# Mutations in a nanobody designed against a Phyllobacteriaceae transcriptional repressor

Target, a DNA-binding repressor of flagellar, motility and chemotaxis genes: MNAPLNHPLPLLDLDVLRTFVAIAETGSFTTAANAVFRTPSAVSMQIKKLEDILGRSVFARDARSVTLTTDGEMLLGYARRLLSINREVVSKFIIPDIVGVVRLGSPDDYGERVLHMS

Starting nanobody (VHH): QVQLVESGGGLVQPGGSLRLSCAASGFTISNGRMGWFRQDPGKEREFVAALSGFLGFTAYADSVKGRFTISRDNAKNTLYLQMNNPKPEDTAVYYCARATGGGDIRYPSAYDYWGQGTQVTVSS

The target site comprised helical residues from Arg18 to Thr26, the Gly27–Ser28 loop, helical Thr31, Ala35 and Val36, and a helical patch of Arg80, Leu83, Ser84 and Arg87. Numbering is sequential along each chain and follows no antibody scheme. Binding was never measured; all structures and outcomes were computational predictions.

In the starting binder's CDR2, Phe54 lay against the Arg80–Arg87 patch, Leu55 against target Arg18, Val21 and Ala22, and Phe57 against Ala22, Ala35 and Val36. Target Glu25 touched binder Ser52 and hydrogen-bonded with Arg33 of CDR1 and the backbones of Phe54 and Leu55. In CDR3, Ile105 and Arg106 hydrogen-bonded to target Thr26 and Thr31, respectively. Each variant was built on, and compared with, the best design so far, termed the incumbent.

## Gly53Arg/Phe54Leu

Gly53Arg/Phe54Leu ranked far worse than the starting design, and no reliable pose was obtained. Gly53 had only grazed target Glu25, whereas Phe54 had covered the Arg80–Arg87 patch. Arginine may have crowded the loop, or leucine covered the patch poorly, but the two effects were not separated.

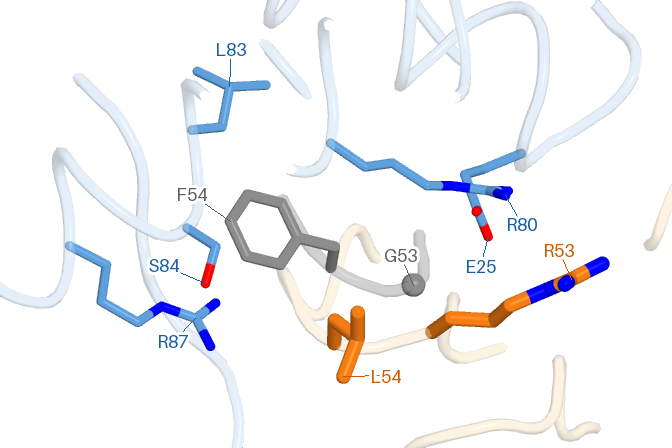
Gly53Arg/Phe54Leu near target Glu25, Arg80, Leu83, Ser84 and Arg87, with old side chains gray, new ones orange and target residues blue. Each close-up shows one of several predicted models, with close polar atoms joined by dashes; only those that persist from model to model count as bonds in the text.

## Gly56Glu

Gly56Glu was predicted to stabilize the complex and became the incumbent. The glycine had been in marginal contact with target Glu112, and the glutamate found no consistent partner. The pose shifted, but direct contacts did not explain the gain.

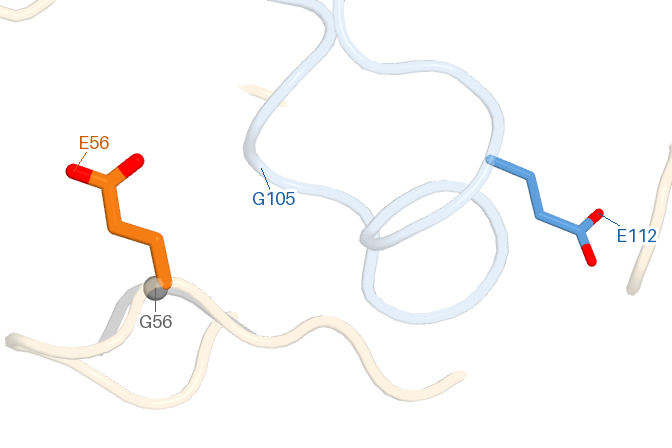
Gly56Glu with target Gly105 and Glu112.

## Leu55Phe

Leu55Phe ranked worse and was set aside. The ring left target Arg18 and Ala22 for Arg80, Leu83 and Arg87, while the Val21 contact and backbone hydrogen bond to Glu25 persisted. Despite new contacts elsewhere, binder Phe54 lost Leu83 and Phe57 lost Val36, suggesting that the adjacent rings at 54 and 55 competed for one patch in this pose.

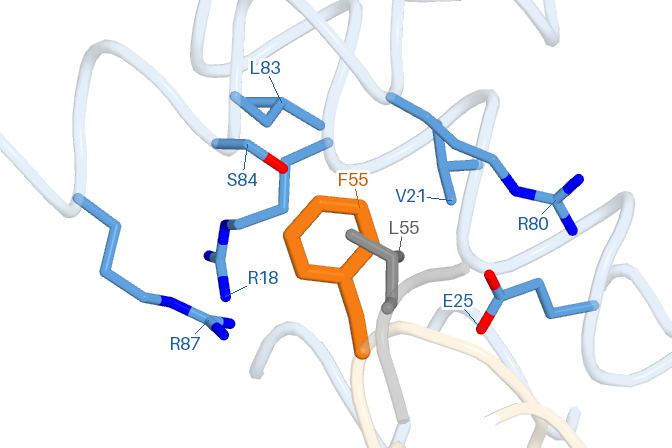
Leu55Phe among target Arg18, Val21, Glu25 and the Arg80–Arg87 patch.

## Ser52Ala/Leu55Phe

Ser52Ala/Leu55Phe was predicted to boost binding, and both mutations were carried forward. Ala52 packed against target Glu25, which serine had only brushed in the incumbent, and Phe55 settled on Leu83, Ser84 and Arg87. Binder Phe57 gained target Val21 and Glu25, and binder Asp104 reached Ser28. In exchange, Phe54 gave up Arg80 and its hydrogen bond to Glu25, and Arg33 stopped packing against Glu25.

Since Leu55Phe alone had ranked worse, Ser52Ala made the difference in this background. The smaller side chain may have let CDR2 settle around the new ring.

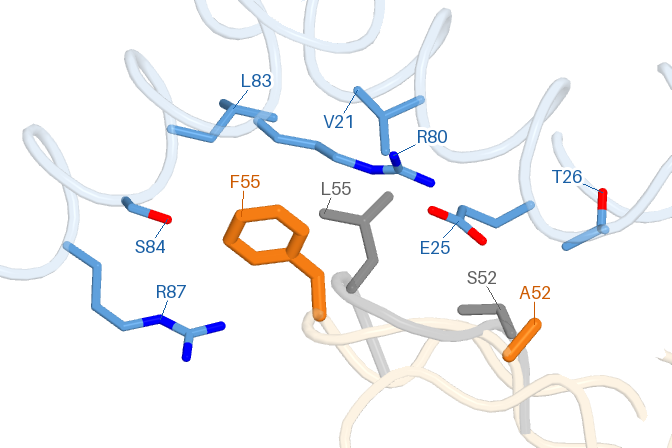
Ser52Ala/Leu55Phe with target Val21, Glu25, Thr26 and the Arg80–Arg87 patch.

## Ala52Thr

Ala52Thr was predicted to destabilize the complex, so alanine stayed. Threonine still rested on target Glu25, but the pose moved and binder Asp104 slid from target Ser28 to Gly27. A β-branched side chain was perhaps too bulky for this close approach.

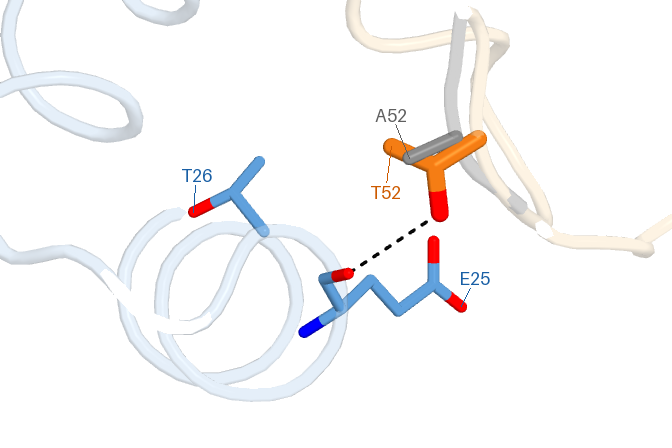
Ala52Thr beside target Glu25 and Thr26.

## Phe57Trp

Phe57Trp ranked far worse than the incumbent. Phenylalanine had contacted target Arg18, Val21, Ala22, Glu25, Ala35 and Val36. Tryptophan lost Val21, added Thr26 and hydrogen-bonded to Glu25 as the binder shifted. The larger indole probably fitted this largely nonpolar surface less well, at a cost that new hydrogen bonding did not repay.

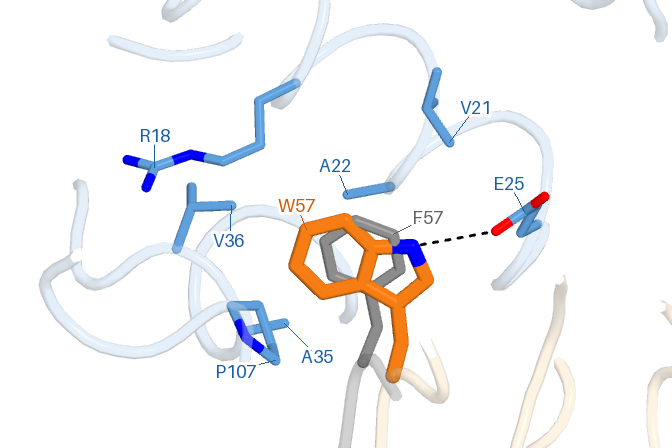
Phe57Trp with target Arg18, Val21, Ala22, Glu25, Ala35 and Val36.

## Phe54Ser

Phe54Ser ranked better and became the incumbent. With Phe55 occupying the helical patch, Phe54 had been left packing only against target Arg87. In the adjusted pose, Ser54 made a backbone hydrogen bond to that arginine instead. Removing a largely redundant ring may have allowed the main chain to approach.

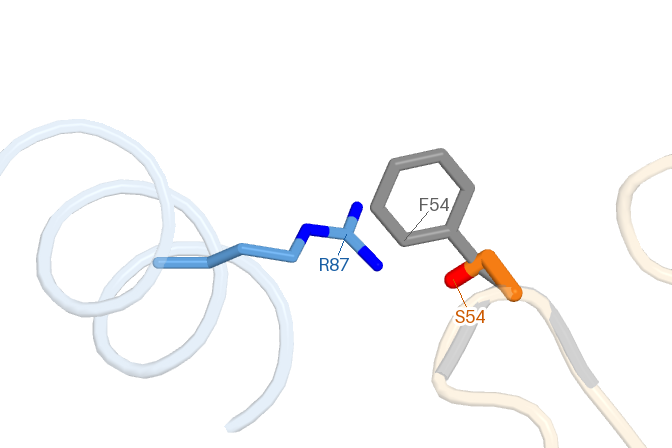
Phe54Ser at target Arg87, with the old binder superimposed on the new pose.

## Thr58Leu

Thr58Leu left the ranking essentially unchanged and was not retained. Both residues merely skimmed target Ala35, consistent with a peripheral position where extra hydrophobic surface had little to cover.

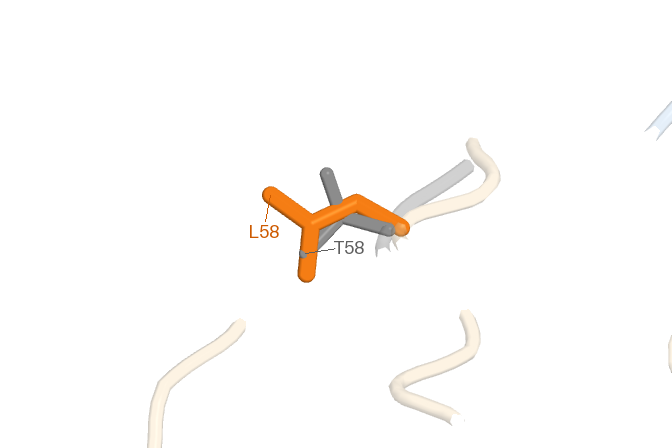
Thr58Leu, with no target residue near enough to be drawn.

## Phe55Tyr

Phe55Tyr was predicted to diminish binding and was dropped. Tyrosine hydrogen-bonded to the backbone of target Leu83 and Ser84 and still lay against Leu83 and Arg87, but packing with Arg80 and Ser84 was lost. Accommodating the hydroxyl apparently drew the ring off part of the patch.

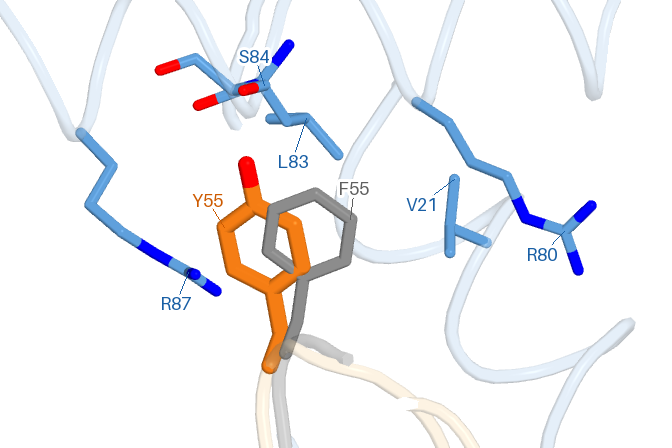
Phe55Tyr against target Val21, Arg80, Leu83, Ser84 and Arg87.

## Phe55Thr/Ile105Val

Phe55Thr/Ile105Val was predicted to destabilize the complex severely. Thr55 reached only Leu83 of the target patch, and binder Ser54 lost its bond to Arg87. Val105 kept its packing and backbone hydrogen bond with target Thr26 but no longer reached Thr31. Both mutations removed nonpolar surface, and either could have contributed.

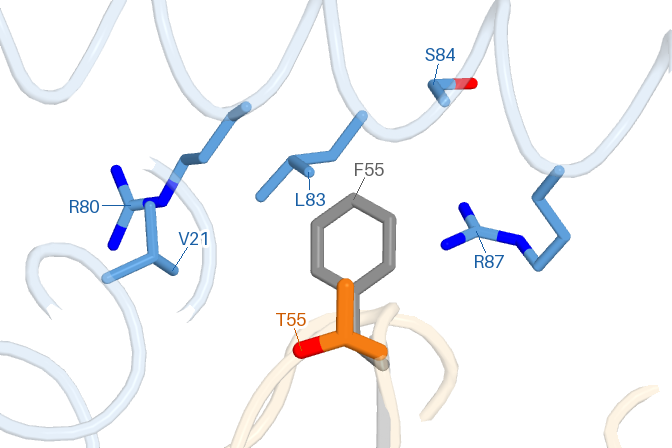
The Phe55Thr mutation with target Val21 and the Arg80–Arg87 patch.

## Asp104Leu/Arg106Asn

Asp104Leu/Arg106Asn ranked far worse, and the binder could not be placed with confidence. In the incumbent, Asp104 had hydrogen-bonded to target Ser28 and Thr31, and Arg106 to Thr31. A leucine side chain cannot form such bonds, although this pair alone could not assign the loss to either mutation.

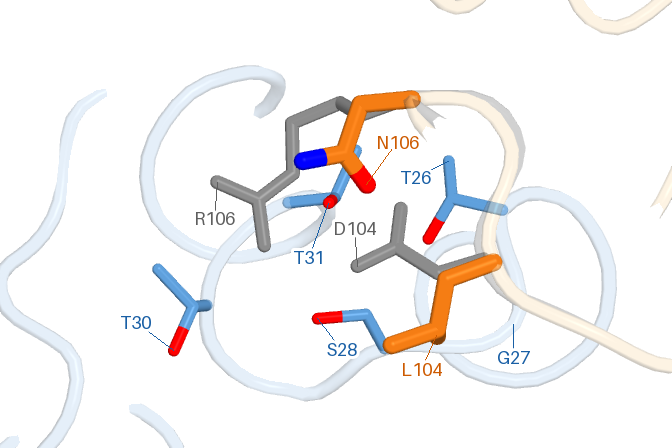
Asp104Leu/Arg106Asn overlaid on the earlier pose, near target Thr26, Gly27, Ser28, Thr30 and Thr31.

## Asp104Gly

Asp104Gly was predicted to diminish binding sharply and again gave no dependable pose. Replacing the aspartate was therefore sufficient to unsettle the modelled interface. Its carboxylate, well suited to accepting bonds from hydroxyl groups, probably anchored CDR3 at target Ser28 and Thr31; glycine may also have loosened the loop.

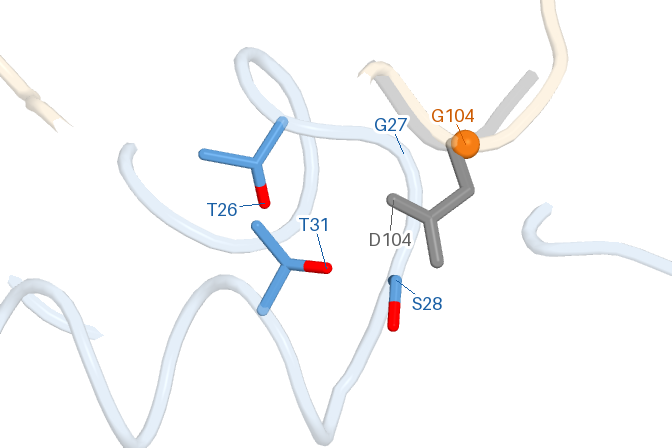
Asp104Gly overlaid on the earlier pose, near target Thr26, Gly27, Ser28 and Thr31.

## Gly103Ser

Gly103Ser ranked level with the incumbent, which was kept. Either residue made only glancing contact with target Thr26 and Gly27. Binder Arg33 gained a hydrogen bond to the Thr26 backbone without evident benefit.

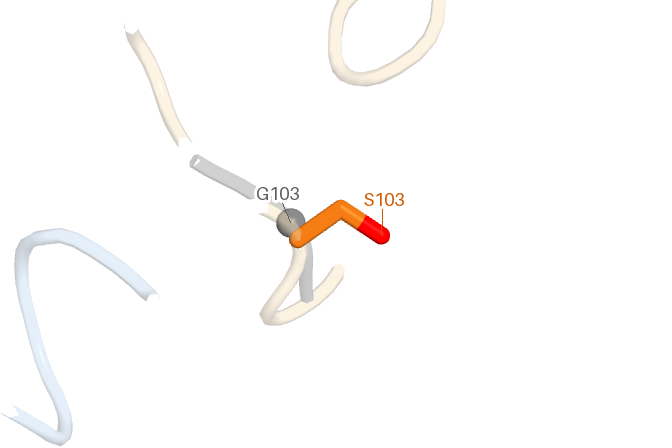
Gly103Ser, with no target residue close enough to be shown.

## Arg33Tyr/Phe55Tyr

Arg33Tyr/Phe55Tyr ranked far worse, leaving the binding pose uncertain. Arg33 had hydrogen-bonded to the backbone of target Glu25, and Phe55 had covered the helical patch. Phe55Tyr alone had been less damaging, so losing the long, positively charged arginine near Glu25 likely added to the penalty, although Arg33Tyr was not tested separately.

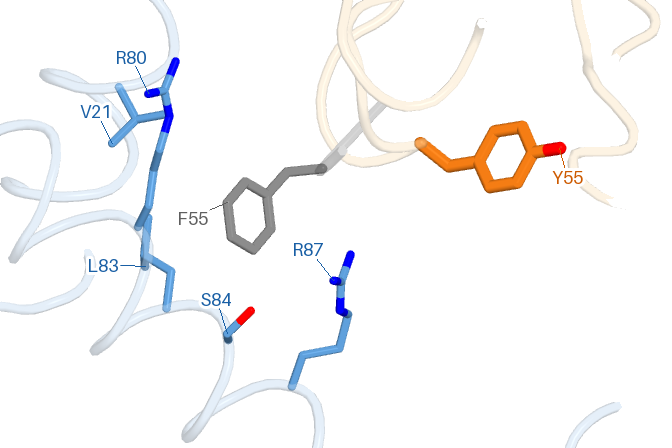
Phe55Tyr of the double variant overlaid on the earlier pose, with target Val21 and the Arg80–Arg87 patch.

## Arg106Ile

Arg106Ile was predicted to boost binding and was adopted. Arginine had packed against and hydrogen-bonded to target Thr31, which isoleucine scarcely reached. The pose shifted and binder Arg33 gained a bond to the target Thr26 backbone. That bond had also appeared with the neutral Gly103Ser, so the contacts did not fully explain the improvement.

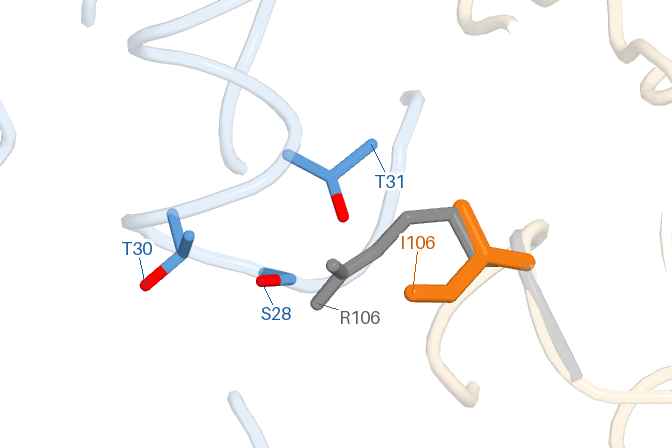
Arg106Ile near target Ser28, Thr30 and Thr31.

## Phe57Tyr

Phe57Tyr ranked worse, and phenylalanine was retained. Tyrosine preserved the ring's packing partners and added a hydrogen bond to the backbone of target Arg18. No lost contact accounted for the result; stripping water from the hydroxyl may have cost more than the bond returned.

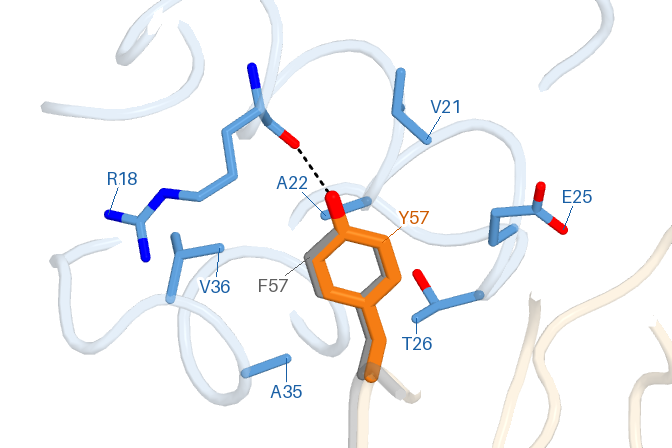
Phe57Tyr among target Arg18, Val21, Ala22, Glu25, Thr26, Ala35 and Val36.

## The final design and the target's preferences

The best design, Ser52Ala/Phe54Ser/Leu55Phe/Gly56Glu/Arg106Ile, ranked far better than the start and had a confidently predicted interface.

Final nanobody: QVQLVESGGGLVQPGGSLRLSCAASGFTISNGRMGWFRQDPGKEREFVAALAGSFEFTAYADSVKGRFTISRDNAKNTLYLQMNNPKPEDTAVYYCARATGGGDIIYPSAYDYWGQGTQVTVSS

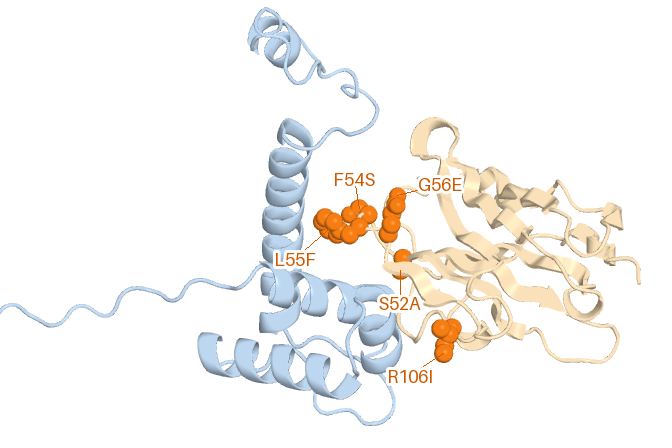
The final complex, with the target pale blue, the binder pale orange and side chains that differ from the start as orange spheres.

The predictions favored two phenylalanines in the binder's CDR2: Phe55 on the target's Arg80–Arg87 patch, and Phe57 on the surface around Val21, Ala22, Ala35 and Val36. Phe55 was an advantage only alongside a small alanine at 52, facing target Glu25. With that pair present, serine was preferred to a ring at 54.

The favored polar contacts joined binder Asp104 to target Ser28 and Thr31, Arg33 to the Glu25–Thr26 backbone, and the Ile105 backbone to that of Thr26. Glu56 and Ile106 were preferred without a clear contact-based reason, while the mutations tried at 58 and 103 were neutral.

The predictions disfavored removing Asp104, enlarging Ala52 to threonine, placing tyrosine at 55 or 57 or tryptophan at 57, and shrinking 55 and 105 together. At both aromatic positions, a plain phenyl ring outranked the rings that offered extra hydrogen bonds.